The target is pyrimidine 5'-nucleotidase from Alphaproteobacteria.

Target sequence: MSVFMSQSNKPSPNKSTISNLFNAETWIFDLDNTLYSVKTNLFSQIDWKMTQFVSEHLKLELEEARLLQKQYFKQFGTTMRGMMKLHNVNPKVFLNYVHDIDLTPILRQPQLNTALESLPGRKVIFTNASKPHARRIICRLGIEAHFQAIFDIVDSEYLPKPAPQTYKKLCHDLIIDPTRAVMVDDMVGNLEPAYNMGMKTVLIDTGIEWSPNNNSATHINYSVKNLARWLSKLTPENIKKRT

Starting minibinder sequence: MSSFEEQLESHEELLAILIKFFLKAFKELIKAINSGASGESYEKKKARFQRIRPLLIDELDKYIKFIEQISS

A model of the two together, with the target as the first chain:
Amino acid sequence: MSVFMSQSNKPSPNKSTISNLFNAETWIFDLDNTLYSVKTNLFSQIDWKMTQFVSEHLKLELEEARLLQKQYFKQFGTTMRGMMKLHNVNPKVFLNYVHDIDLTPILRQPQLNTALESLPGRKVIFTNASKPHARRIICRLGIEAHFQAIFDIVDSEYLPKPAPQTYKKLCHDLIIDPTRAVMVDDMVGNLEPAYNMGMKTVLIDTGIEWSPNNNSATHINYSVKNLARWLSKLTPENIKKRT
Amino acid sequence: MSSFEEQLESHEELLAILIKFFLKAFKELIKAINSGASGESYEKKKARFQRIRPLLIDELDKYIKFIEQISS
């Protein structure tokens, strides 16, 4: 018996659970490793581009740039913030450079497209990446039409998830009632500020051993391995029953 | 905000990295001077030292200021 079928898919699923999610006004989706599989490994390209940027900007050897890249990520939350704060780097130049990558591993996802089409409510993207990067990815996935807004790292004023201030700004700028919203992310820590604001939280379980895969964390309401499949089961049965 | 201990550790970690860069660049420049090297090879080592030195000095200054804030 699959854990998926026994825990969330009984023919008469928990009506309170389904009602709460189905009544959501807004679905907030992370982009990277959430709307597409971590197995595409797009981040390795971005990671390398960041090393190259640091090396070229500071005129350091690649190995030296790599050490600073990792340190700035640890110290400032992103390499970009370290470069901004310590080296006066223009963040838009940085973002354009590091997101200039090969997207051919991103394939159309018709199952996810169908699931999003059937999901009621407003759908927005909340990403630590840039809007141009997000648009290119959701276009290649074939799901762009479903999203009413992208709230990116520029909208966050370069303060990344999980800083609580950016969640408040997201809800303010996009007029989101967090008590009527659902947030989906692959990072356990990114879901905690959302939970604390009253959002329902959905963890994408990537199956990677180093990934924060703590399904027992109290701030995670749901943990799913396949987003499209989970969304499909959440929606179609209840819609049919209302006719 | 991270605790004061976490911030101190971050400054110390960055300083440790920059000290390693500085010592390597300095040692290479001194070797070139002692061997009488000149031309492009010498100028490259000098330029590298000159690029790394302010990175270390700026971070050391920040570290000292941070310590002064918590000791006051």

Every structure and binding change described here is a computational prediction, not an experimental observation.

Problem: What do E13→H and F21→E, both in the binder's first helix, do to the starting design?

Solution: The variant ranks about the same and is not kept. Originally, E13 forms a salt bridge with target K74, and F21 rests against target E64, L67 and L68. The variant docks differently: H13 hydrogen-bonds to target E25 and R180 and touches D177, while E21 meets target I175. The tie therefore says little about what the original site tolerates.

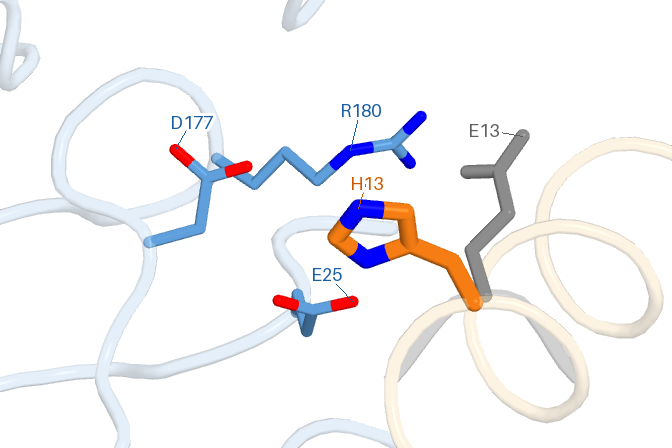
E13→H near target E25, D177 and R180, with the old binder overlaid on the new pose, the old side chain gray, the new one orange and target residues blue. Here and below, any dashes link polar atoms that lie close in one sampled model; the text follows the consensus of the predictions, so the two can differ.

Problem: How does the binder respond to F21→Y together with I52→L in its second helix?

Solution: It underperforms badly in silico, with no reliable placement on the target. F21 gains a hydroxyl beside the target's leucines, and I52, which lies against target L60, changes its branching. Either could disturb a close hydrophobic fit.

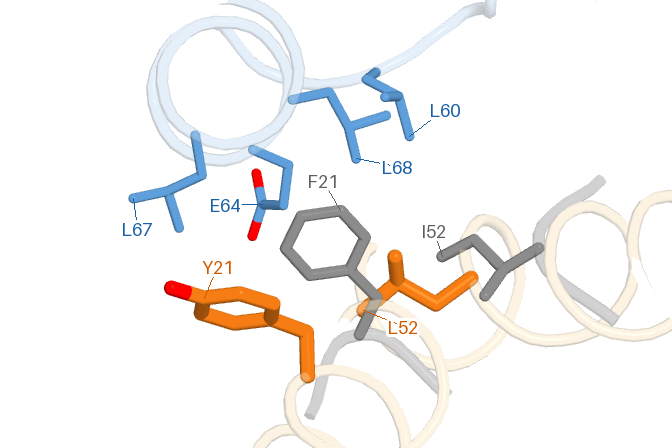
F21→Y and I52→L with target L60, E64, L67 and L68.

Problem: What happens with R48→K and K62→F, both in the second helix?

Solution: The pair is predicted to weaken binding greatly. K48 retains the arginine's salt bridge to target E64, whereas F62 loses the lysine's contact with target L86. That makes position 62 the likelier culprit, perhaps because a rigid ring cannot lie where a flexible chain does.

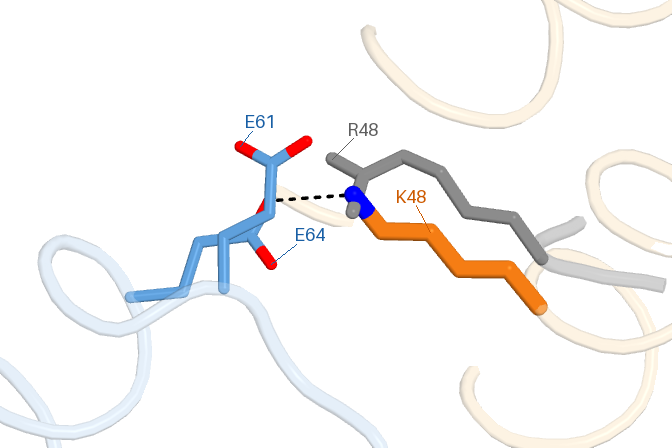
R48→K with target E61 and E64.

Problem: Where does combining E13→H with I17→V lead?

Solution: This variant ranks far worse, and the model cannot dock it convincingly. Histidine removes the negative charge facing target K74, and valine shortens the side chain resting on target Q71. Either loss, or both, could be responsible.

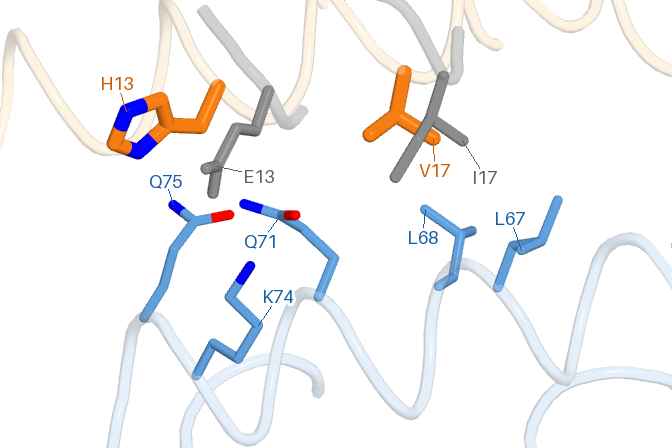
I17→V and E13→H with target L67, L68, Q71, K74 and Q75.

Problem: What is the effect of L14→S and L18→Q in the first helix?

Solution: Predicted binding weakens sharply, and no dependable pose emerges. In the starting design, L14 nestles against target Q71 and Y72, while L18 only grazes target L68. Making both polar plausibly strips the helix of hydrophobic surface it needs, and L14 has more contact to lose.

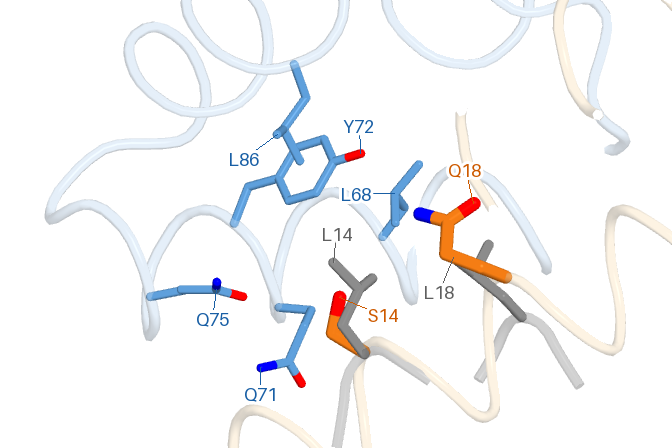
L14→S and L18→Q with target L68, Q71, Y72, Q75 and L86.

Problem: How do E13→Y and F21→L fare together?

Solution: They underperform by a wide margin in silico, leaving the binder's position uncertain. Tyrosine cannot reproduce the salt bridge to target K74, and leucine offers less surface than phenylalanine to target L67 and L68. This round cannot separate the two effects.

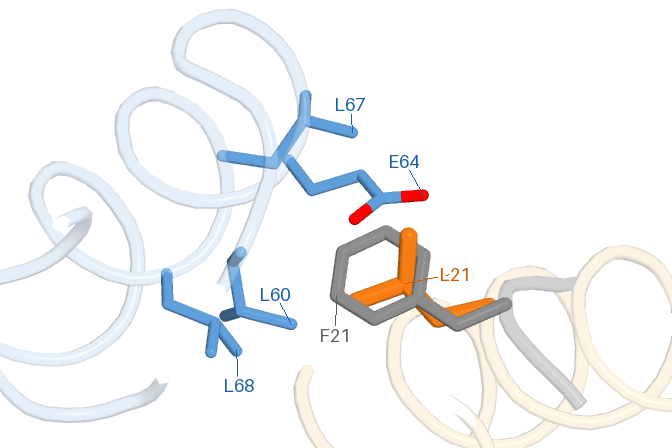
F21→L with target L60, E64, L67 and L68.

Problem: What comes of S10→D in the first helix and L55→M in the second?

Solution: These replacements are predicted to strengthen binding, and the variant becomes the best design so far. D10 preserves the serine's backbone hydrogen bond to target Q71 and its contact with Q75, and adds a salt bridge to target K74. Position 55 remains peripheral, brushing target L58, L68 and H87 instead of L60 and H87. The new charge pair is the more apparent explanation, though methionine may contribute.

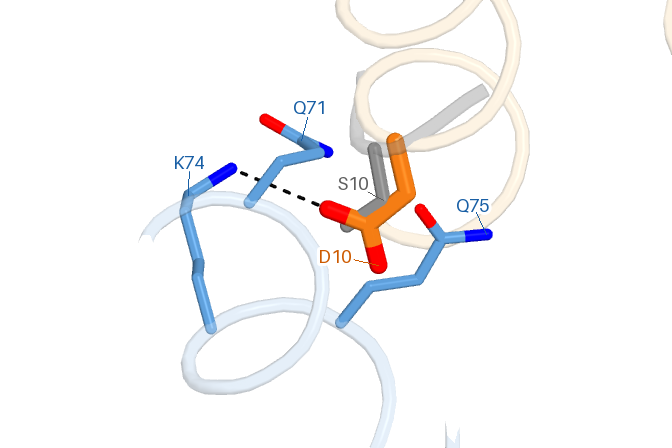
S10→D with target Q71, K74 and Q75.

Problem: With D10 and M55 in place, what do S2→K and K62→R do?

Solution: The variant outperforms the best design so far in silico and takes its place. S2, in the binder's N-terminal loop, has no lasting contact, but K2 hydrogen-bonds to the backbone of target K74 and Q75. R62 lies against target L86 as the lysine did, while binder F21 loses a contact with target L60. The extra anchor from K2 may explain the gain, but it is not tested alone.

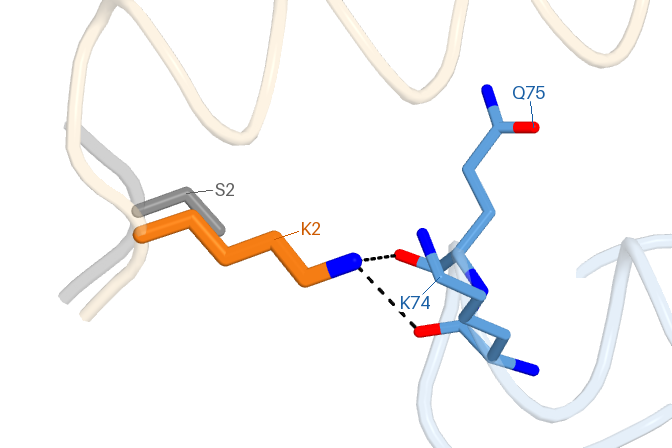
S2→K with target K74 and Q75.

Problem: Building on K2, D10, M55 and R62, what changes with K27→R and Q69→R?

Solution: Predicted binding is essentially unchanged, so neither replacement is adopted. These positions, one in each binder helix, make no persistent contact with the target before or after, which fits the flat result.

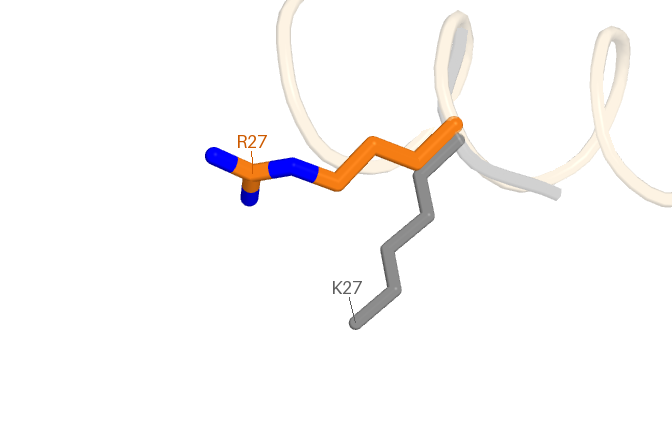
K27→R, with no target residue close enough to be drawn.

Problem: How does F21→L behave when paired with L8→A?

Solution: The variant ranks level with the best design so far, which stays. Position 8 does not engage the target in either form. L21 keeps target E64 but trades L67 and L68 for L60. Meanwhile, binder I17 picks up target L68, binder K24 forms a salt bridge with target E64, and binder M55 settles against target H87.

These adjustments may offset the missing ring. Leucine is thus tolerated here, suggesting that the drop in round 6 involves E13→Y or the absence of the replacements adopted since.

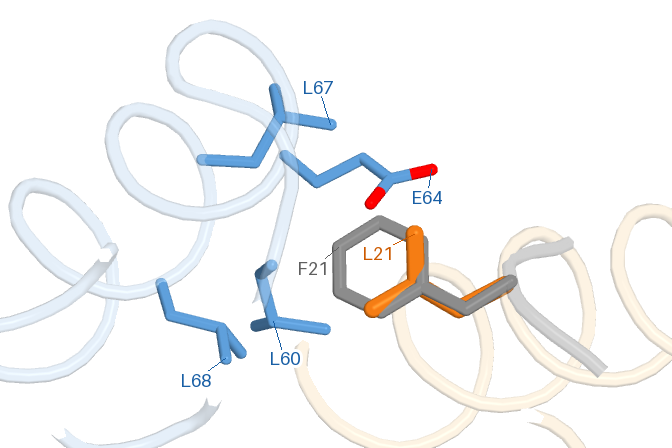
F21→L with target L60, E64, L67 and L68.

Problem: What follows from E13→D and I30→T in the first helix?

Solution: The pair performs about equally in silico and is set aside. Although shorter than glutamate, D13 still forms the salt bridge to target K74, so charge seems to matter more than length here. Position 30 has no stable target contact with either side chain.

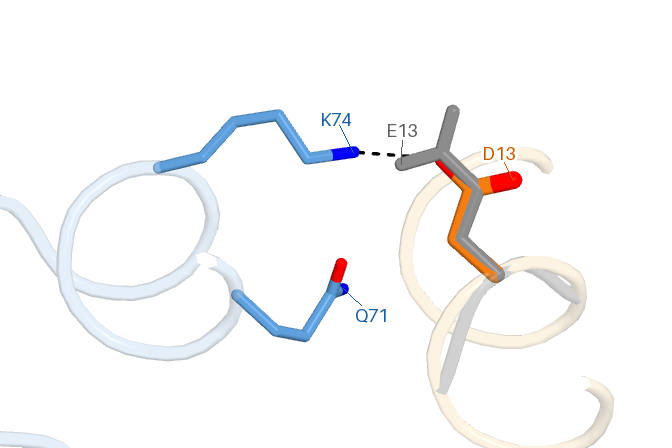
E13→D with target Q71 and K74.

Problem: What about G39→K, in the loop between the binder's helices, along with R48→K?

Solution: The ranking hardly moves, and the best design so far stands. Position 39 stays out of the interface, and K48 maintains the salt bridge to target E64. This tolerance of lysine adds to the suspicion on K62→F in round 3, although the surrounding design has changed.

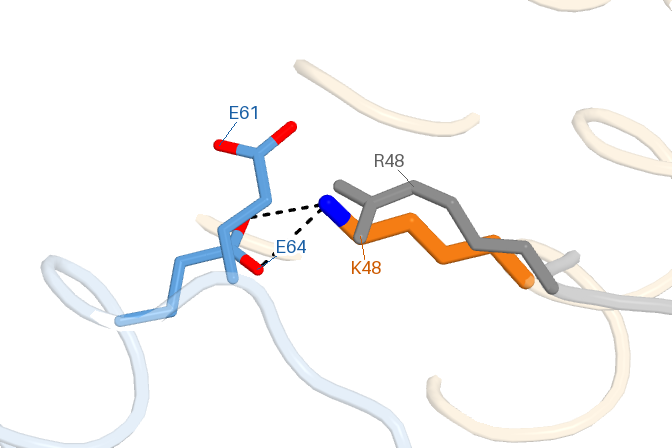
R48→K with target E61 and E64.

Problem: What does E13→D do alongside Q69→E?

Solution: No appreciable change in binding is predicted, and nothing is carried forward. D13 again pairs with target K74. Position 69 has now carried a positive and a negative charge without engaging the target, so it appears to offer little leverage.

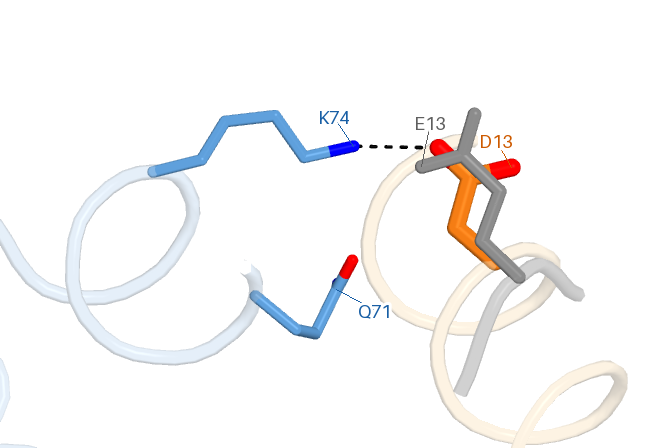
E13→D with target Q71 and K74.

Problem: How does the design take L14→E and R62→K?

Solution: It ranks much worse, with no trustworthy docking. R62→K merely restores the lysine that contacts target L86 in earlier designs, so L14→E is the stronger suspect. It puts a charge where leucine rests on target Q71 and Y72, and shielding a carboxylate from water is usually costly. As in round 5, a polar residue at 14 accompanies a steep fall.

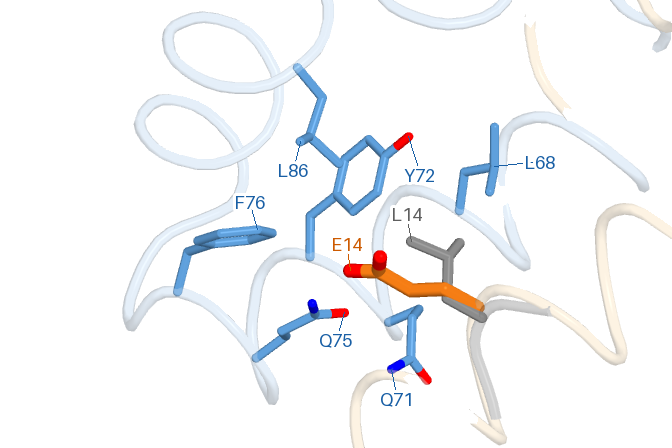
L14→E overlaid on the earlier design's pose, with target L68, Q71, Y72, Q75, F76 and L86.

Problem: What results from R51→M and M55→N in the second helix?

Solution: The variant underperforms in silico and is dropped. R51 both leans on target K59 and hydrogen-bonds to its backbone. M51 touches target L58 and K59, but its side chain cannot donate that bond. The smaller, polar N55 still skims target L58 and H87 but loses methionine's light contact with L60 and L68. Either loss could outweigh the contact that binder F21 regains with target L60.

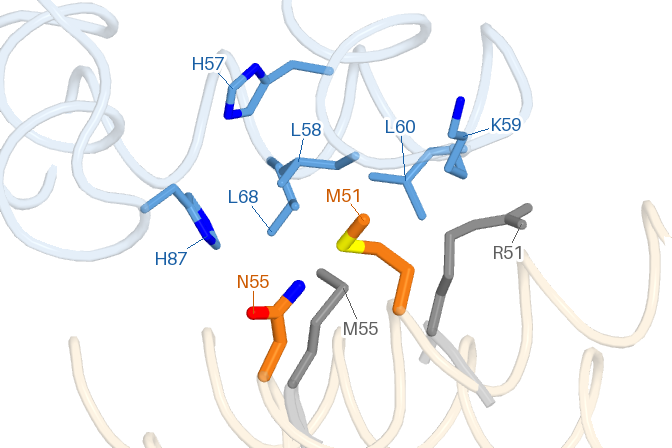
R51→M and M55→N with target H57, L58, K59, L60, L68 and H87.

Problem: What happens when E13→D and R48→K are combined?

Solution: The combination ranks about the same and is not retained. D13 holds on to target K74, and K48 now forms salt bridges with target E61 as well as E64. The added pairing brings no evident benefit, perhaps because exposed salt bridges compete with water.

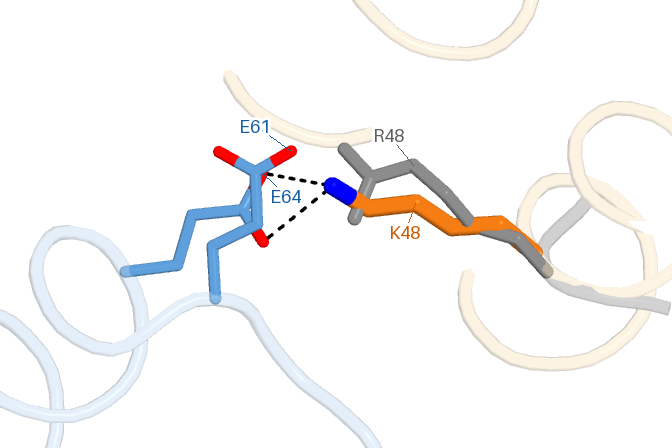
R48→K with target E61 and E64.

The best design overall comes from round 8. It carries S2→K, S10→D, L55→M and K62→R, ranks better than the start, and has a confidently predicted interface.

Final sequence: MKSFEEQLEDHEELLAILIKFFLKAFKELIKAINSGASGESYEKKKARFQRIRPMLIDELDRYIKFIEQISS

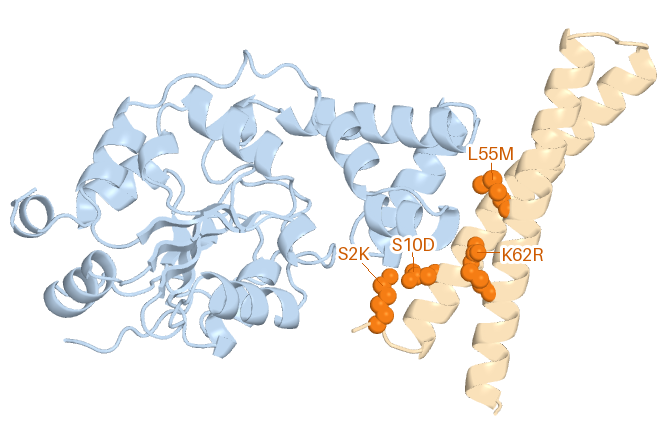
The whole final complex, with the target pale blue, the binder pale orange and side chains that differ from the start as orange spheres.

Against this target, the predictions favor a hydrophobic center with matched charges around it. Binder L14 and I17 cover target Q71, with L14 also reaching Y72. Binder F21 sits on target E64, L67 and L68, and binder I52 on target L60. Leucine can stand in at 21 in the improved design.

Around that center, the favored binder has acidic residues at 10 and 13 facing target K74, with glutamate or aspartate serving at 13. It has arginine or lysine at 48 for target E64, and K24 for target E61. Binder K2 and R51 hydrogen-bond to the target's backbone, a long basic side chain at 62 rests on target L86, and M55 lines the edge. Binder E28 remains near the like-charged target E61, a possible repulsion that no round tests.

Because replacements come in pairs, the cautions are inferences. The predictions argue against polar residues at binder position 14, phenylalanine at 62, removing the acid at 13, and giving up R51 and M55 together. They also disfavor F21→Y with I52→L, and I17→V with E13→H. The replacements tried at binder positions 8, 27, 30, 39 and 69, which make no lasting target contact, appear to matter little.